Researcher: The target is the UPF0102 protein NGK_2254 from Neisseria gonorrhoeae, with this sequence: MRLNHKQGTAGEDAALAFLQSQGCTLLARNWHCAYGEIDLIVKNGGMILFVEVKYRKNQRFGGAAYSISPSKLLKLQRSVEYYLQQNRLTNVPCRLDAVLIEGNRPPEWIKNITG

The starting binder is a nanobody: QVQLQESGGGLVQAGGSLRLSCTTSGLTDSTIRLSWFRQAPGEEREFVGAIRTLFGTTDYADSVKGRFTISRDNAKNTFYLQMNSLKTEDTAVYYCAAVNRLFPRDPEKYDYWGQGTQVTVSS

The predicted pose of the binder on its target:
Amino acid sequence: MRLNHKQGTAGEDAALAFLQSQGCTLLARNWHCAYGEIDLIVKNGGMILFVEVKYRKNQRFGGAAYSISPSKLLKLQRSVEYYLQQNRLTNVPCRLDAVLIEGNRPPEWIKNITG
Amino acid sequence: QVQLQESGGGLVQAGGSLRLSCTTSGLTDSTIRLSWFRQAPGEEREFVGAIRTLFGTTDYADSVKGRFTISRDNAKNTFYLQMNSLKTEDTAVYYCAAVNRLFPRDPEKYDYWGQGTQVTVSS
Repeated sequence: MRLNHKQGTAGEDAALAFLQSQGCTLLARNWHCAYGEIDLIVKNGGMILFVEVKYRKNQRFGGAAYSISPSKLLKLQRSVEYYLQQNRLTNVPCRLDAVLIEGNRPPEWIKNITG
Repeated sequence: QVQLQESGGGLVQAGGSLRLSCTTSGLTDSTIRLSWFRQAPGEEREFVGAIRTLFGTTDYADSVKGRFTISRDNAKNTFYLQMNSLKTEDTAVYYCAAVNRLFPRDPEKYDYWGQGTQVTVSS
């Protein structure tokens, strides 16, 4: 099956390539469950990263400008716990991160977005 | 208001077992993680273990893994720390705490705290 790619998919491809260049390996992308969706799940050494991808074509994000709403963070966290349960992962170091993609600028990696 | 209260502390011989309780009130849909911390005299609070409220997934500090178990009884609004094979190094004040995040082990990340209960393990 060939899926039509949206602009968001292009941003996710760029974020994944960036993370892979930093030593991460892909575990899952666009992972969906009853509680929500996780854009990218990658492994970095012994740590699992759950990554939110933000793609903006005309607007600068910068580290200080990034935020995630409380309701979206709750949905993301529920989805992450569901992933951990489904895969029977216990005591594995984990973190929620974001990757900001804006045009041709270098990707910006925001570590630990849980606030 | 979220409120937490520990009970069940006491004196126990090394190799023994003890069960702590944390009675909760006012937990909301956004409360995600209940954790146990401990603090020995002259030390900082350290993470012991946690249970998450949606699916009951757990994680533990390496020093207690395999000896301590966390469980939850939603009907009683209570979480437990079952401590087995206790060592003198486990002597501390034990605290329960809550936060709306999945993973933090730093006590500074936790919003709500109990008053603590003393556990003393004698040789």

Where does it sit?

Modeller: Against a helical stretch of the target that includes Leu74, Gln77, Arg78, Val80, Glu81 and Leu84, bordered by strand residues Cys94 and Leu96 and loop residues Tyr35, Asn91 and Thr114. Numbering is sequential along each chain, with no antibody scheme. All structures and outcomes here are computed predictions, not laboratory measurements. Each candidate is made from the best design so far, the incumbent, and compared with it.

Researcher: What happens with Phe55 to Ile and Gly56 to Arg, in the binder's CDR2?

Modeller: The pair is predicted to diminish binding sharply. Phe55 rests against the target's Tyr35, Glu81, Tyr82 and Gln85, while Gly56 only grazes Glu81. The candidate has no reliable placement, so its contacts are unknown. Either losing the ring or crowding the glycine position could be responsible.

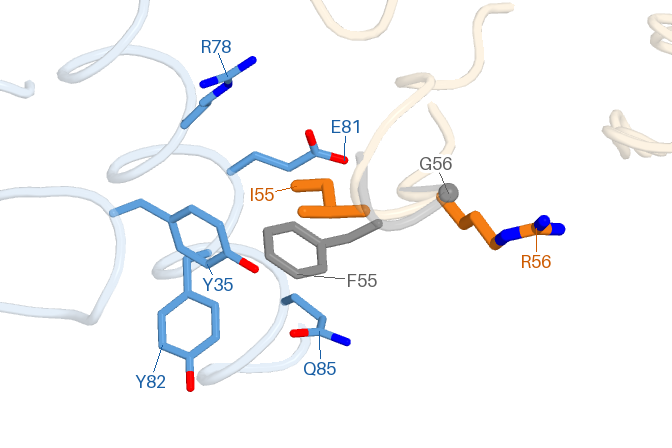
Phe55 to Ile and Gly56 to Arg laid onto the incumbent's pose, with old side chains gray, new ones orange, and target Tyr35, Arg78, Glu81, Tyr82 and Gln85 blue. The close-ups each come from a single predicted structure, whose polar contacts are dashed; the text goes by what most predictions agree on, which may be fewer bonds.

Researcher: And Arg52 to Gly with Leu54 to Pro, in the same loop?

Modeller: This too is predicted to diminish binding greatly. Arg52 lies against the target's Glu81, a complementary charge, and Leu54 against its Tyr35 and Arg78. No dependable pose emerges afterwards. Glycine loosens a backbone and proline constrains it, so either might distort the loop as well as remove packing.

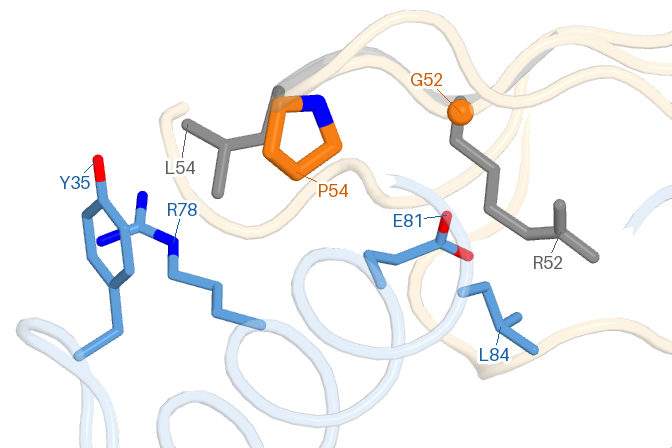
Arg52 to Gly and Leu54 to Pro, with target Tyr35, Arg78, Glu81 and Leu84.

Researcher: What about Phe103 to Trp, in CDR3?

Modeller: Predicted binding is much diminished. Phe103 occupies a hydrophobic patch formed by the target's Val80, Leu84, Cys94 and Leu96. Tryptophan is also aromatic, yet the candidate cannot be placed with confidence, suggesting that its larger double ring fits this patch poorly.

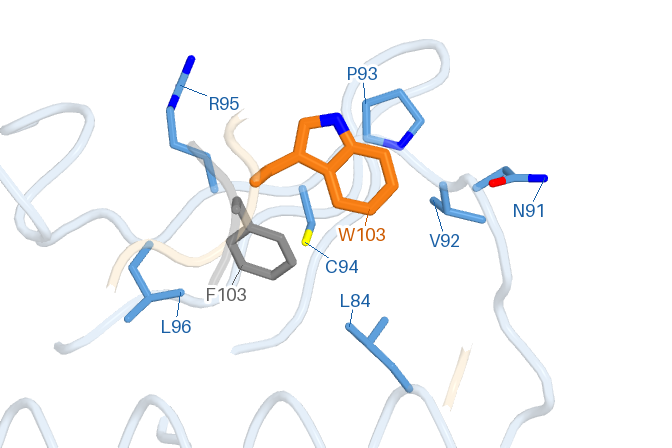
Phe103 to Trp, with target residues including Leu84, Cys94 and Leu96.

Researcher: How does Arg101 to Trp fare, also in CDR3?

Modeller: It is predicted to diminish binding severely. Arg101 leans on the target's Thr114 and hydrogen-bonds to its backbone. The new arrangement is uncertain, but a broad, rigid ring may not fit where a flexible chain does.

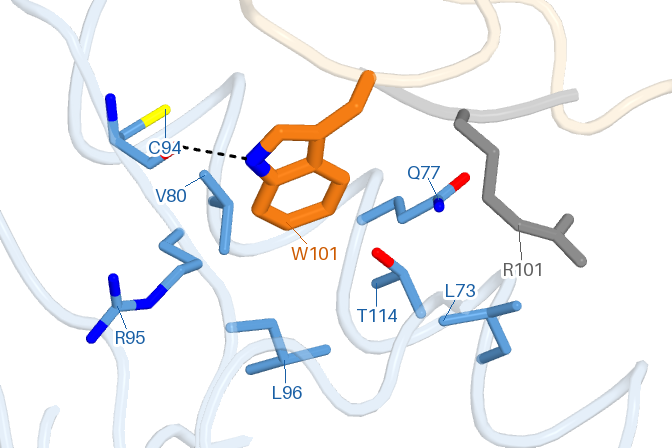
Arg101 to Trp, with target residues including Leu73, Gln77, Leu96 and Thr114.

Researcher: And its neighbour, Leu102 to Tyr?

Modeller: That substitution greatly diminishes predicted binding. Leu102 nestles against the target's Gln77 and Val80, with a backbone hydrogen bond to Gln77. With tyrosine there is no trustworthy pose; its length and polar tip may be awkward so close to the helix.

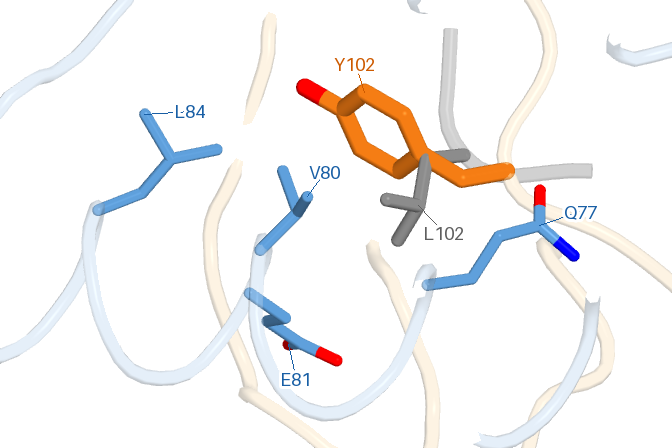
Leu102 to Tyr laid onto the incumbent's pose, with target Gln77, Val80, Glu81 and Leu84.

Researcher: Back in CDR2, what of Leu54 to Trp with Asp59 to His?

Modeller: Together they are predicted to diminish binding by a wide margin. Leu54 meets the target's Tyr35 and Arg78, whereas Asp59 just brushes its Asn91. The candidate's contacts are unresolved. Tryptophan may be too bulky, but its effect cannot be separated from the histidine's.

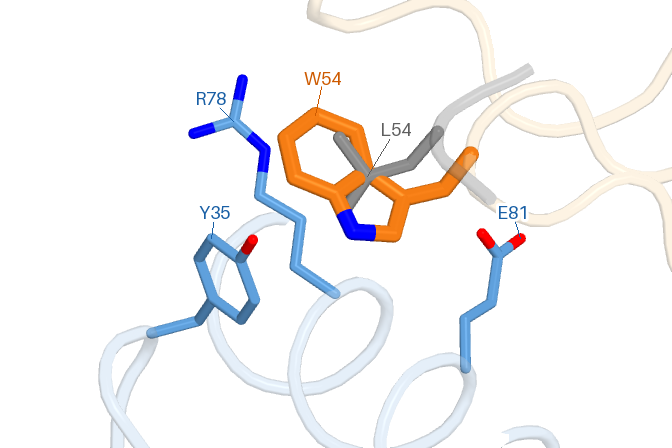
Leu54 to Trp, with target Tyr35, Arg78 and Glu81.

Researcher: What do Asn100 to Gln and Leu102 to Thr do in CDR3?

Modeller: They strongly diminish binding in the prediction. Both original residues make backbone hydrogen bonds to the target's Gln77, and no reliable pose shows whether these survive. Glutamine's extra length might shift the loop, or threonine might offer too little nonpolar surface to the target's Val80.

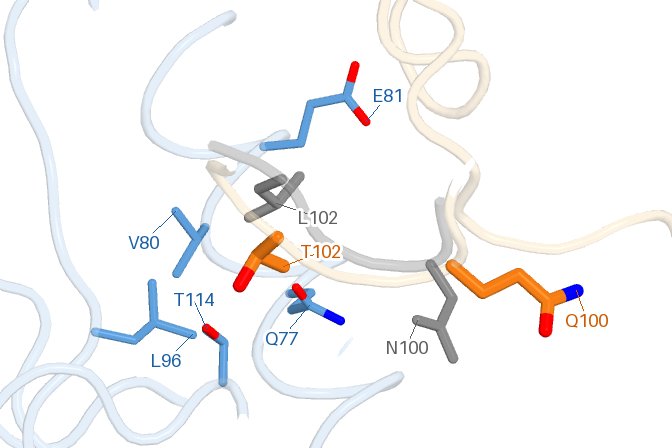
Asn100 to Gln and Leu102 to Thr laid onto the incumbent's pose, with target residues including Gln77 and Val80.

Researcher: And Leu102 to Ala alone?

Modeller: Alanine is predicted to diminish binding steeply. The placement is uncertain, but a methyl group is unlikely to reach across the target's Gln77 and Val80 as leucine does. Taken with tyrosine and threonine, this suggests that the position needs a medium-sized hydrophobic side chain.

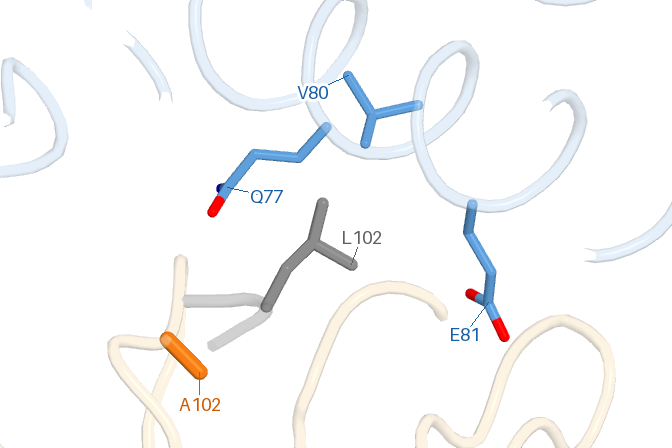
Leu102 to Ala laid onto the incumbent's pose, with target Gln77, Val80 and Glu81.

Researcher: What does Phe55 to Asn do?

Modeller: Expected binding diminishes greatly, and no convincing pose remains. A small polar amide is probably a poor replacement for a ring lying against the target's aromatic Tyr35 and Tyr82.

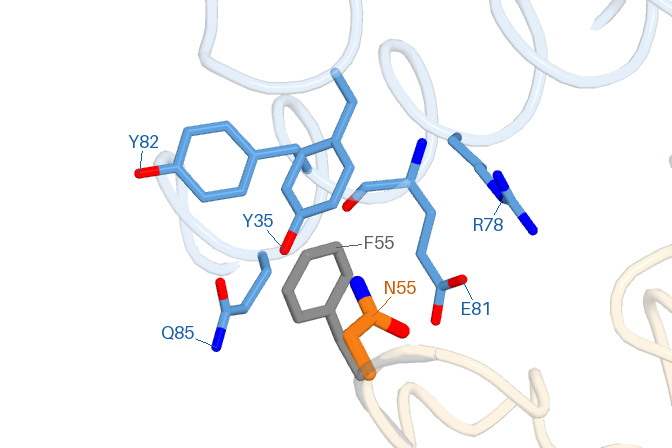
Phe55 to Asn laid onto the incumbent's pose, with target residues including Tyr35, Glu81 and Tyr82.

Researcher: How about Leu54 to Ser?

Modeller: It is predicted to diminish binding heavily. Serine's contacts cannot be assigned, but it has little with which to cover the target's Tyr35 or the hydrocarbon stem of Arg78. As a lone substitution, it points to a need for nonpolar bulk here.

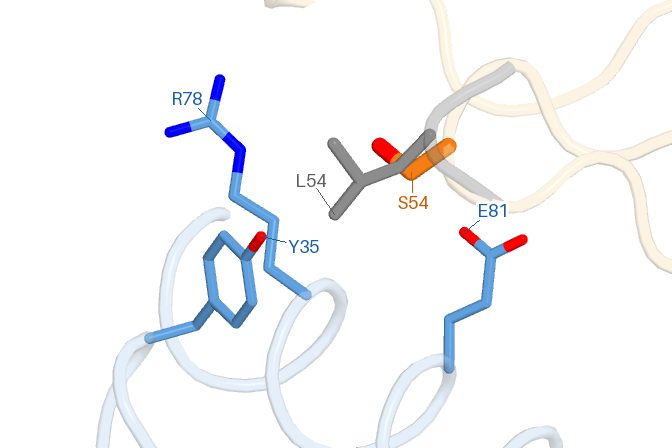
Leu54 to Ser laid onto the incumbent's pose, with target Tyr35, Arg78 and Glu81.

Researcher: And Phe55 to Tyr?

Modeller: This sharply diminishes modelled binding, although it adds only a hydroxyl. Burying that group without a hydrogen-bond partner is costly, and there may be no room for it among the target's Tyr35, Tyr82 and Gln85. Without a dependable pose, both explanations are inferences.

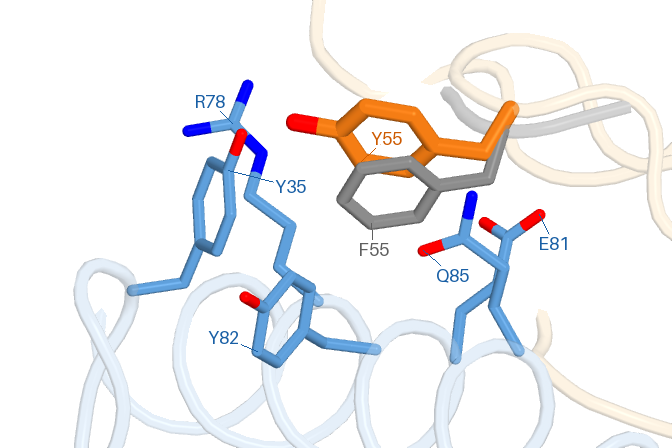
Phe55 to Tyr laid onto the incumbent's pose, with target residues including Tyr35, Tyr82 and Gln85.

Researcher: What about Phe55 to Val?

Modeller: Valine is predicted to diminish binding, though less drastically than the other replacements there. It also leaves the placement unsettled. Hydrophobicity alone seems insufficient to replace the ring against the target's tyrosines, and the contacts do not explain the smaller penalty. The starting design remains the incumbent.

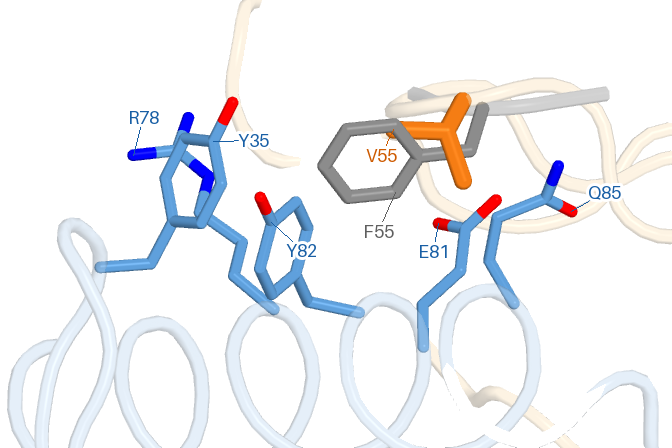
Phe55 to Val, with target Tyr35, Arg78, Glu81, Tyr82 and Gln85.

Researcher: What happens with Ile32 to Val, in CDR1?

Modeller: It is predicted to boost binding, and this candidate becomes the incumbent. Ile32 presses on the target's Leu74 and Gln77, whereas the shorter valine only skims Gln77. Elsewhere, the binder's Leu54 gains a backbone hydrogen bond to target Glu81, and the binder's Asp29 loses one to target Arg78. Trimming the side chain may let CDR2 settle better against the helix.

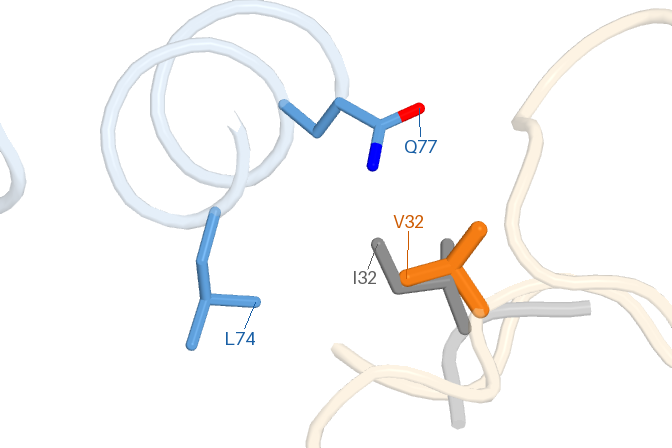
Ile32 to Val, with target Leu74 and Gln77.

Researcher: With Val32 in place, how does Leu54 to Phe fare?

Modeller: Predicted binding gets a boost, so Phe54 is carried forward too. In the incumbent, Leu54 rests on the target's Arg78 and makes that backbone bond to Glu81. Phenylalanine keeps both and adds packing against Leu74, Gln77 and Glu81, while the binder's Phe55 now reaches Arg78. A flat ring plausibly covers the nonpolar parts of these helix side chains, offering more surface than leucine or serine without tryptophan's width.

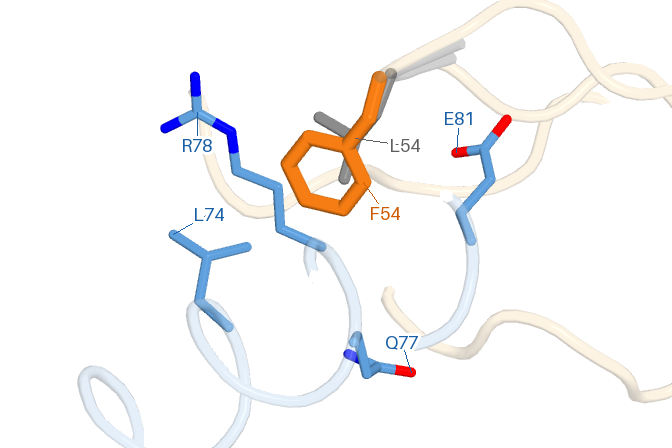
Leu54 to Phe, with target Leu74, Gln77, Arg78 and Glu81.

Researcher: And Arg52 to Ile in CDR2 with Phe103 to Asn in CDR3?

Modeller: That combination is predicted to diminish binding greatly, so the incumbent stays. It removes the positive charge beside the target's Glu81 and the ring on its Val80, Leu84, Cys94 and Leu96, leaving no credible pose. Asparagine seems ill suited to that hydrophobic patch, but either substitution could be responsible.

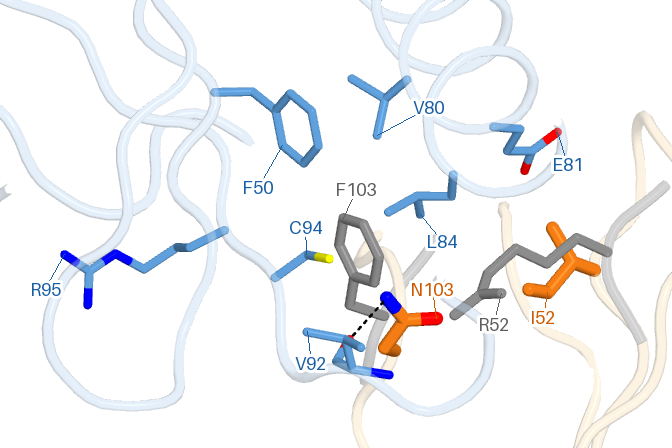
Arg52 to Ile and Phe103 to Asn, with target residues including Val80, Glu81, Leu84 and Cys94.

Researcher: What of Ser30 to Glu in CDR1 with Arg101 to Leu in CDR3?

Modeller: The two are predicted to boost binding, and both are kept. Ser30 hardly reaches the target's Leu74, and Glu30 only brushes Pro70 and Leu74. Leu101 still lies against target Thr114 but gives up arginine's hydrogen bond, so that bond appears dispensable here. Leucine may fit where tryptophan is too large, but these contacts do not explain the gain, and neither substitution can be credited alone.

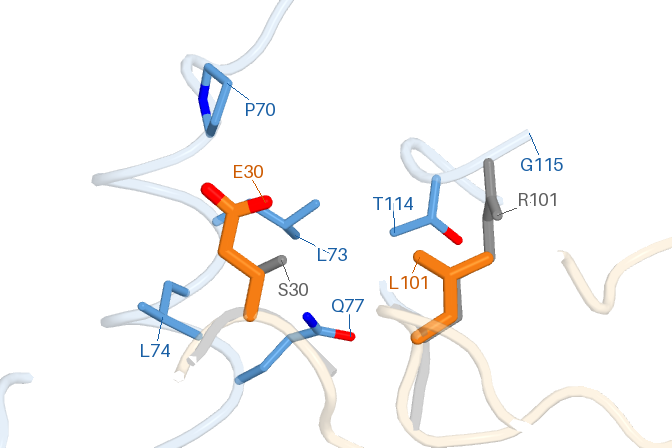
Ser30 to Glu and Arg101 to Leu, with target residues including Pro70, Leu74 and Thr114.

Researcher: Which design comes out best overall?

Modeller: The one carrying Ser30 to Glu, Ile32 to Val, Leu54 to Phe and Arg101 to Leu: QVQLQESGGGLVQAGGSLRLSCTTSGLTDETVRLSWFRQAPGEEREFVGAIRTFFGTTDYADSVKGRFTISRDNAKNTFYLQMNSLKTEDTAVYYCAAVNLLFPRDPEKYDYWGQGTQVTVSS

Together these are predicted to boost binding greatly over the start, with a confidently modelled interface.

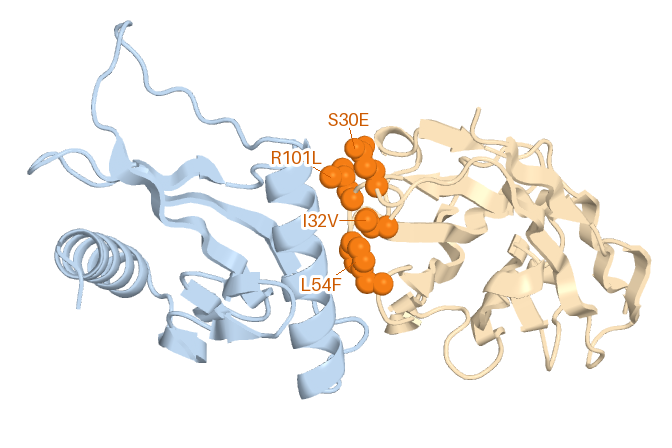
The whole final complex, with the target pale blue, the binder pale orange and side chains that differ from the start as orange spheres.

Researcher: So what does this target want from a binder?

Modeller: The predictions favor well-sized hydrophobic side chains in two binder loops. In CDR2, that means phenylalanine at 54, along the target helix, and at 55, against target Tyr35 and Tyr82. In CDR3, it means leucine at 102, on target Gln77 and Val80, and phenylalanine at 103, on the patch around target Leu84 and Leu96.

Polar contacts surround this packing. Target Glu81 meets the binder's Arg52 and hydrogen-bonds with residues 54 to 57, while target Gln77 takes backbone bonds from binder residues 100 and 102. At the edges, the binder's Tyr60 and Lys65 meet target Asn91, and its Lys109 bonds to the backbone of target Gly115. Valine is favored at binder position 32, and Glu30 and Leu101 as a pair.

The predictions argue against shrinking binder positions 54, 55 or 102, against tyrosine at 55 or 102, and against tryptophan at 101 or 103.